The target is a PqqD family protein from Bacteroidota: MADLKSVPLQSPSVVTRKTGNEYILVPVTDNIADMNSVYTLNETGAFLWELIDGENNIEDMIEALIREYDIDEANATTDVFEFISEMHKYLIINE

The starting binder is a nanobody, numbered sequentially along its chain: EVQLVESGGGLVQAGGSLRLSCVASGIILEDRVVAWYRQPPGNERDWVATIGESLKALADSVKGRFTVSRDNAKNTLYLQMNSLEPEDTATYYCWDTATDIWGQGTLVTVSS

Computed backbone of the complex, before any changes:
Amino acid sequence: MADLKSVPLQSPSVVTRKTGNEYILVPVTDNIADMNSVYTLNETGAFLWELIDGENNIEDMIEALIREYDIDEANATTDVFEFISEMHKYLIINE
Amino acid sequence: EVQLVESGGGLVQAGGSLRLSCVASGIILEDRVVAWYRQPPGNERDWVATIGESLKALADSVKGRFTVSRDNAKNTLYLQMNSLEPEDTATYYCWDTATDIWGQGTLVTVSS
Repeated sequence: MADLKSVPLQSPSVVTRKTGNEYILVPVTDNIADMNSVYTLNETGAFLWELIDGENNIEDMIEALIREYDIDEANATTDVFEFISEMHKYLIINE
Repeated sequence: EVQLVESGGGLVQAGGSLRLSCVASGIILEDRVVAWYRQPPGNERDWVATIGESLKALADSVKGRFTVSRDNAKNTLYLQMNSLEPEDTATYYCWDTATDIWGQGTLVTVSS
């Protein structure tokens, strides 16, 4: 069980592509992009994705979301936990 | 039909412990973000704890006294409450964020 002090890392098997206000995450295996398995992040997801830089822990991400979007701790916690779960499900982050 | 059913509430003296359960049916709780809230008498619901796939968080007011956990084999969430205080008196609810379904609640009364 990871805790709030865990520092997630973007998977080296994923590259980002920015289009308009959205981020598209593209899985790469052996340097071959899998364009059939892309994952699109909305604005909030892109904000959180950029925080996964090897320095922010989960608690930092929650605090950042509260500050950026002026939402309460319970909602921010839910959003971050759902985001992390989605990223793990698609093997887009390691931890 | 999705249902969440809380149990384990009751009367306990200050300093005591209780373990609450939230049994789910119609959904599989594994990997879901689920929360515990409480509603003290005459007040609004307050956030208590949230558990996700691999993460958990607790409100500052209960950190160090409460823990949240999940038993995937029993499709059940738990809230372990230790060192209970009269201020913990409330009806406790579990909530599945994705379906926006709440349980009926279980009453915890902490006497001094």

Every structure and every change in binding described here is computed, not measured.

Suppose the binder has glutamine in place of Glu53, a CDR2 residue that rests against the target's Ser85 and hydrogen-bonds to its His88. Does it become a poorer binder?

No, it is predicted to be about as good as before, so the starting design remains the reference for comparison. Glutamine only grazes those two residues, which suggests that the hydrogen bond contributes little.

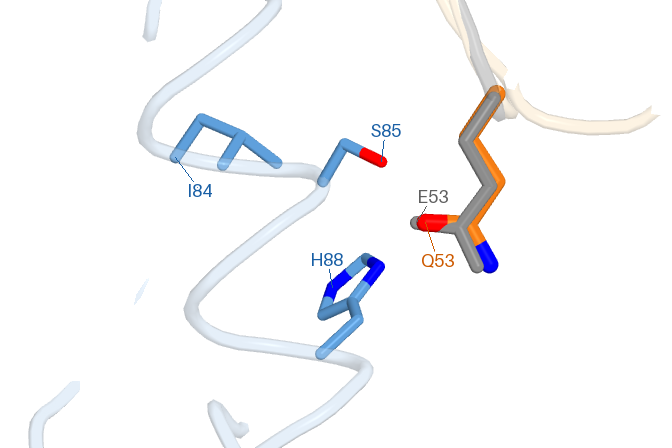
Glutamine in place of Glu53, with the old side chain gray, the new one orange, and target residues Ile84, Ser85 and His88 blue. Only one of the repeated predictions is pictured each time, with dashes for its possible hydrogen bonds; the text follows the consensus of the predictions, so the two can differ.

Is phenylalanine in place of Leu55 a gain, a loss or a wash? This CDR2 leucine nestles among the target's Ala2, Asp3, Ile58, Phe81 and Ile84.

A large predicted loss. The variant cannot be placed reliably on the target, perhaps because the ring is too bulky for the space leucine fills.

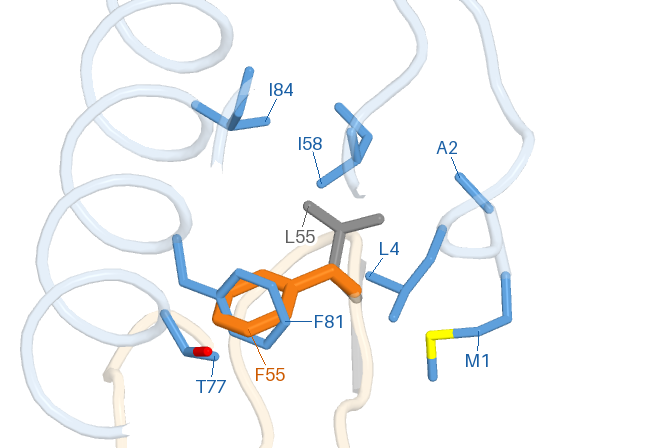
Phenylalanine in place of Leu55, overlaid on the reference pose, with target Ala2, Ile58, Phe81 and Ile84.

Would leucine in place of Glu53, the binder's contact with target Ser85 and His88, hurt how it sticks?

Yes, it is predicted to hurt badly. No dependable bound structure emerges, so contacts cannot explain why. Since glutamine is tolerated, this design may need something polar here.

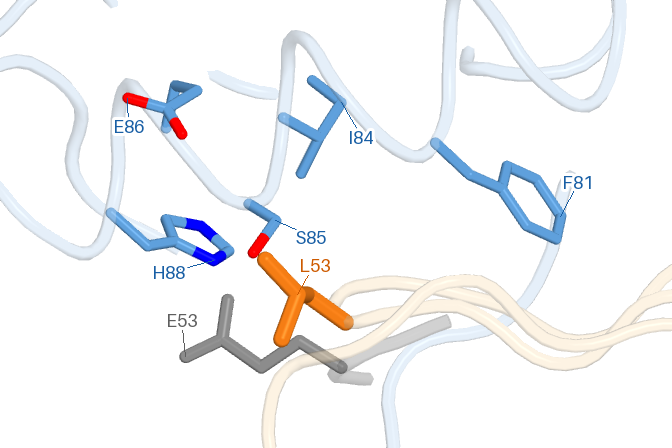
Leucine in place of Glu53, overlaid on the reference pose, with target Ser85, Glu86 and His88.

Would isoleucine in place of Leu55 be a gain or a loss where the binder meets the target's Ile58, Phe81 and Ile84?

A heavy loss in the prediction, with the binding arrangement left uncertain. Isoleucine matches leucine in size but branches nearer the backbone, so shape probably matters as well as hydrophobicity.

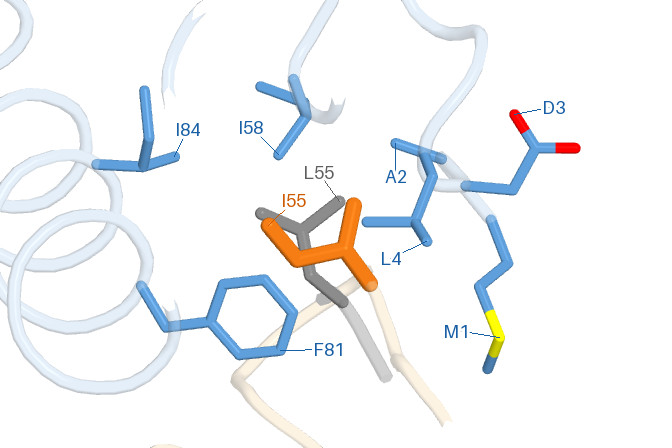
Isoleucine in place of Leu55, with target Ala2, Asp3, Ile58, Phe81 and Ile84.

Suppose there is tyrosine in place of the binder's Leu58, a CDR2 residue with no lasting hold on the target. Is the result a poorer binder?

No, it is predicted to be a better one, and this variant becomes the reference. The tyrosine only brushes the target's Glu73, too little contact to explain the improvement.

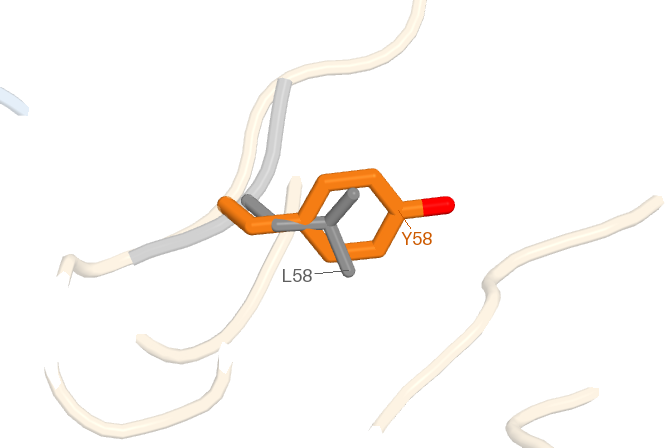
Tyrosine in place of the binder's Leu58, with no target residue near enough to be drawn.

What about isoleucine in place of Ala57, whose small CDR2 side chain lies against the target's Phe81: gain, loss or wash?

A loss, and computed to be a large one. The variant finds no convincing position on the target. A likely reason is that a spot suited to a methyl group cannot take a branched chain.

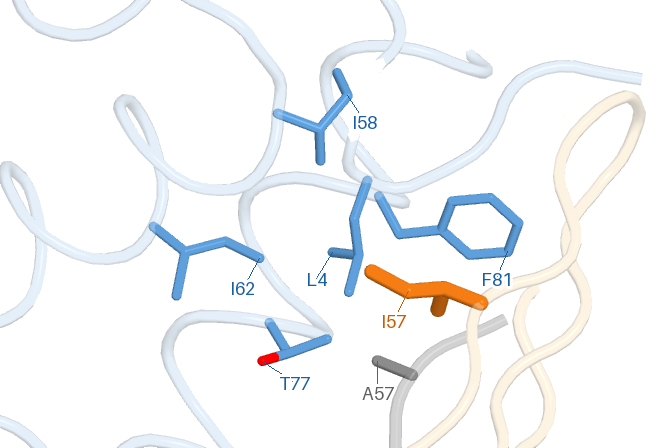
Isoleucine in place of Ala57, with target Ile58, Ile62, Thr77 and Phe81.

Would aspartate in place of Glu53, which hydrogen-bonds to the target's His88, weaken binding?

No real effect is expected, and the reference keeps glutamate. The shorter acid makes no consistent contact with the target, again suggesting that this hydrogen bond is dispensable.

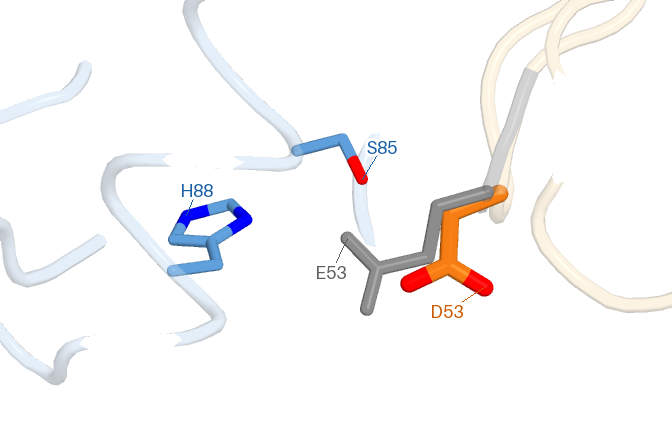
Aspartate in place of Glu53, with target Ser85 and His88.

With Tyr58 now in the binder, is isoleucine in place of Leu55 a gain or a loss? Here the leucine touches the target's Ala2, Asp3, Ile58 and Phe81.

A predicted loss, so leucine stays. Isoleucine reaches the same residues, and the contacts alone do not account for the drop. Its branching may simply fit less snugly.

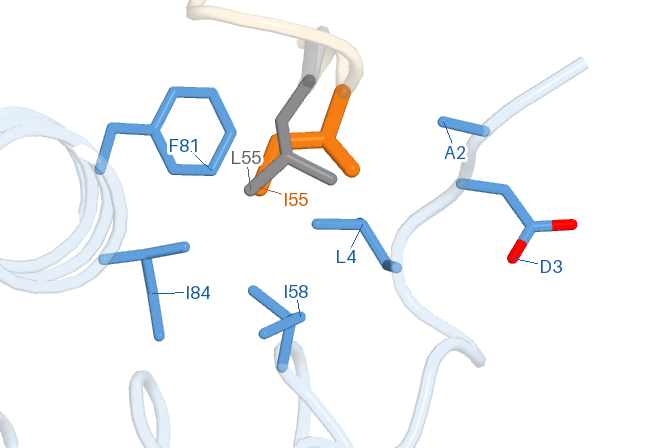
Isoleucine in place of Leu55, with target Ala2, Asp3, Ile58 and Phe81.

Suppose CDR2 carries tyrosine in place of Gly52, which only skims the target's Phe81. Does the binder become poorer?

No, it is modelled as better, and the reference now carries both Tyr52 and Tyr58. The new ring lies against the target's Phe81, Ile84, Ser85 and His88 and hydrogen-bonds to His88, while the binder's Glu53 gives up that bond and its Ala57 leaves Phe81. Tyrosine probably helps by covering a stretch of helix that glycine leaves bare.

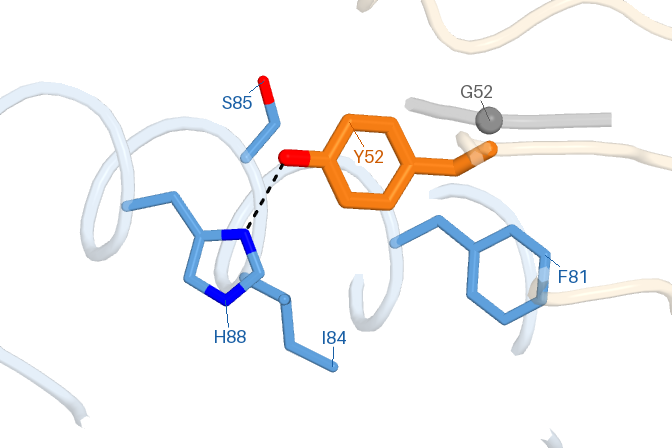
Tyrosine in place of Gly52, with target Phe81, Ile84, Ser85 and His88.

Gain, loss or wash for isoleucine in place of Thr50, a CDR2 residue set against the target's Thr77 and Phe81?

A predicted wash, so threonine stays. Isoleucine keeps Phe81 and trades Thr77 for Thr78. The binder's Trp95 takes over from its Thr97 against that same Thr78, and its Leu55 loses the target's Ile58, so the shifts may cancel.

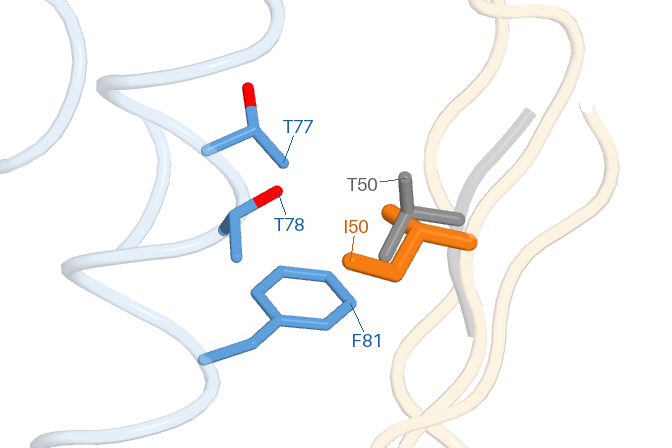
Isoleucine in place of Thr50, with target Thr77, Thr78 and Phe81.

Would leucine in place of Glu53 hurt the present reference, where the glutamate sits near another negative charge, the target's Glu95?

No, little change is predicted, and the replacement is not kept. Leucine makes only glancing contact with the target's His88. The same replacement is very costly in the starting design, so context matters: the binder's Tyr52 may now secure this edge, though its Tyr58 is also new.

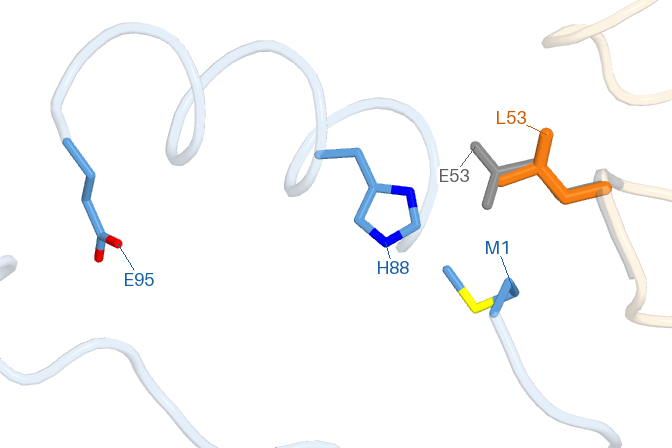
Leucine in place of Glu53, with target Met1, His88 and Glu95.

Would tryptophan in place of Thr97 be a gain or a loss? This CDR3 threonine leans on the target's Thr78 and hydrogen-bonds to its Glu82.

A severe predicted loss, with no trustworthy model of the complex. The large indole ring plausibly has no room so close to the helix.

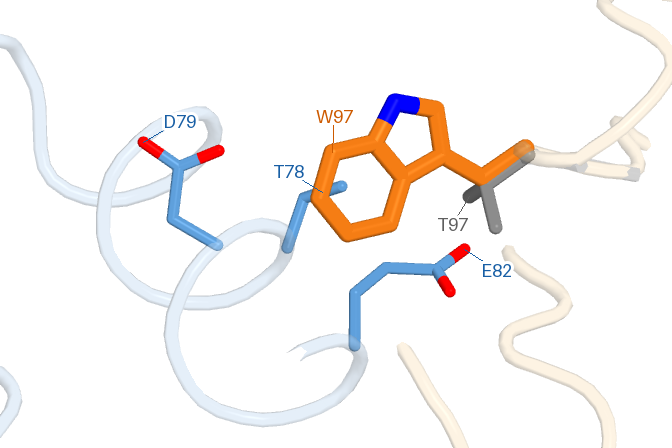
Tryptophan in place of Thr97, overlaid on the reference pose, with target Thr78, Asp79 and Glu82.

Suppose serine stands in place of Tyr52, which spans the target's Phe81, Ile84 and Ser85 and hydrogen-bonds to its His88. Is this a poorer binder?

Yes, it is predicted to be poorer. Serine retains only Phe81, and although the binder's Leu55 and Lys56 pick up contacts nearby, a hydroxyl without the ring's reach appears to be insufficient.

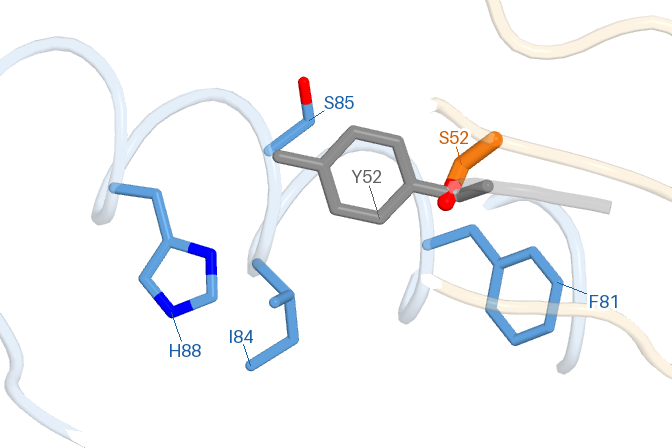
Serine in place of Tyr52, with target Phe81, Ile84, Ser85 and His88.

Is leucine in place of Ile51, a CDR2 residue that scarcely reaches the target's Phe81, a gain, a loss or a wash?

A wash, by prediction, and the reference is unchanged. Leucine meets Phe81 just as faintly, so the target probably senses little of the difference.

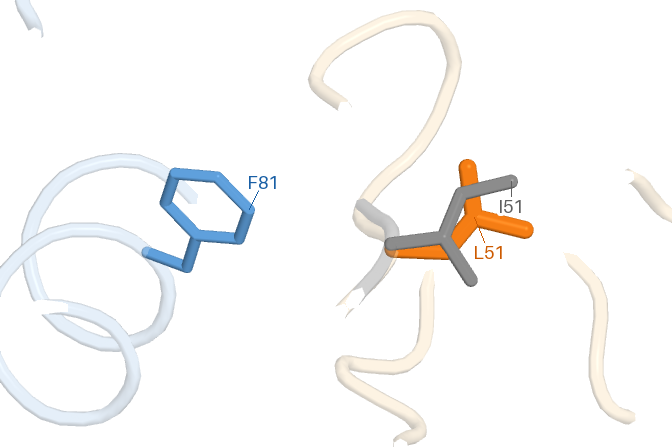
Leucine in place of Ile51, with target Phe81.

Would aspartate in place of Thr97 hurt, given that the threonine touches the target's Thr78 and hydrogen-bonds to its Glu82?

No, it is actually expected to help, and Asp97 joins both tyrosines in the reference. Aspartate stays against Thr78 but loses the hydrogen bond and brings a negative charge near Glu82. The binder's Trp95 now meets Thr78 too, which may compensate, but its Val33 and Leu55 each lose a partner, so the contacts do not clearly explain the gain.

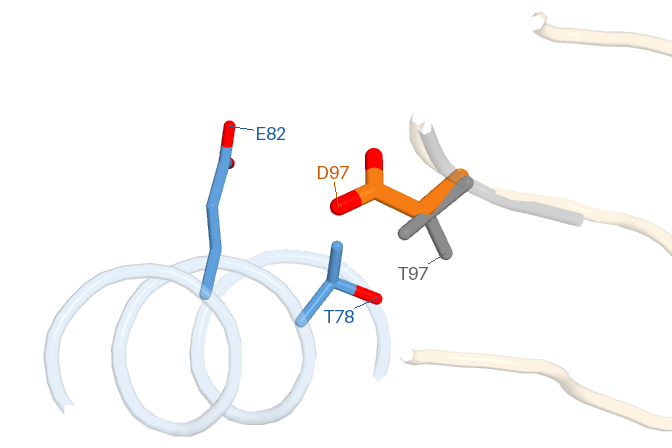
Aspartate in place of Thr97, with target Thr78 and Glu82.

Is alanine in place of Lys56, a CDR2 residue in faint contact with the target's Leu4 and Phe81, a gain or a loss?

Neither, according to the prediction, and lysine is retained. Alanine has the same light contacts, while the binder's Val33 and Asp97 settle against the target's Glu82. The long, charged side chain seems to add little.

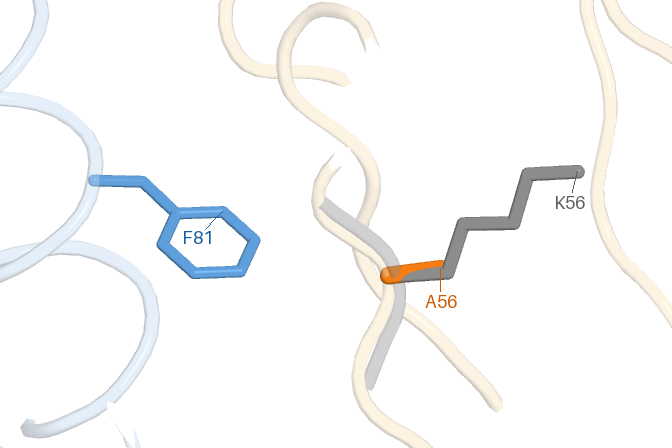
Alanine in place of Lys56, with target Phe81.

Suppose the binder has phenylalanine in place of Thr50, which sits against the target's Thr77 and Phe81. Does it bind more poorly?

Yes, far more poorly in the prediction. The ring touches the target's Ala74, Thr77, Thr78 and Phe81, but the binder's Trp47 loses Thr77 and its Asp97 loses Thr78. The added bulk may wedge these neighbours away from the helix.

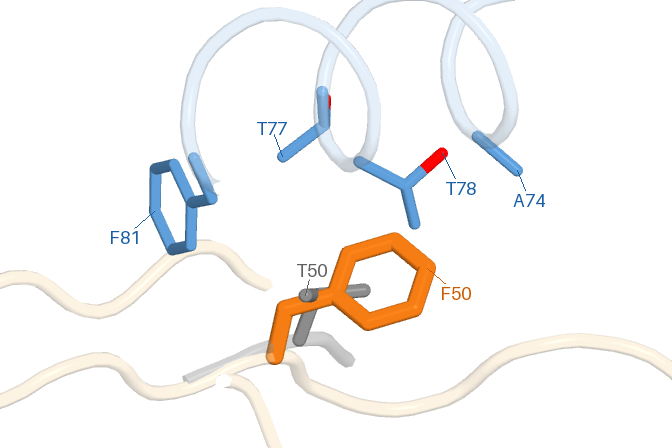
Phenylalanine in place of Thr50, with target Ala74, Thr77, Thr78 and Phe81.

Gain, loss or wash for threonine in place of Tyr52, which in this reference lies on the target's Phe81 and Ser85 and hydrogen-bonds to its His88?

A large predicted loss. Threonine holds only Phe81, and the binder's Ser54 loses its hydrogen bond to the backbone of target Ala2. New contacts, including a hydrogen bond from the binder's Glu53 to target Ser85, apparently cannot make up for the missing ring.

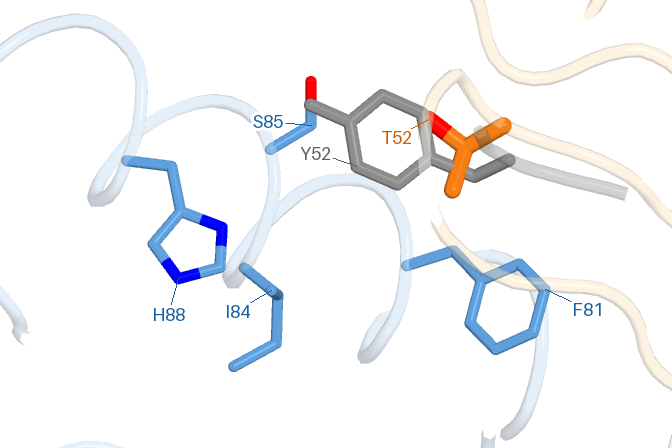
Threonine in place of Tyr52, with target Phe81, Ile84, Ser85 and His88.

Which design comes out best overall?

The variant with Tyr52, Tyr58 and Asp97 is predicted to bind far better than the start, and its interface is modelled with confidence. Its sequence is: EVQLVESGGGLVQAGGSLRLSCVASGIILEDRVVAWYRQPPGNERDWVATIYESLKAYADSVKGRFTVSRDNAKNTLYLQMNSLEPEDTATYYCWDDATDIWGQGTLVTVSS

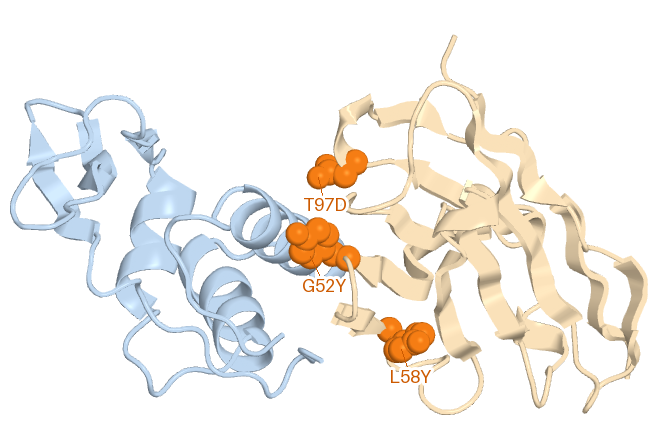
The whole final complex, with the target pale blue, the binder pale orange and the side chains that differ from the start as orange spheres.

What does this target want from a binder?

The predictions favor close coverage of the target helix running from Glu73 to Ser85, especially around Phe81. On the binder, they favor tyrosine at 52, long enough to lie along that helix and hydrogen-bond to target His88, and leucine at 55, fitted between the target's N-terminus, Ile58 and Phe81. The binder's Val33, Trp47, Ser54 and Trp95 also line the interface, though no variant tests them.

Compact side chains are preferred beside the helix: threonine or isoleucine at binder position 50, alanine at 57 and aspartate at 97. Tyrosine is favored at 58 for reasons that remain unclear. Positions 51 and 56 tolerate the replacements tried, and 53 accepts polar residues, with leucine tolerated in a design carrying both tyrosines.

The predictions argue against large rings at binder positions 50, 55 and 97, isoleucine at 55 or 57, and small residues at 52.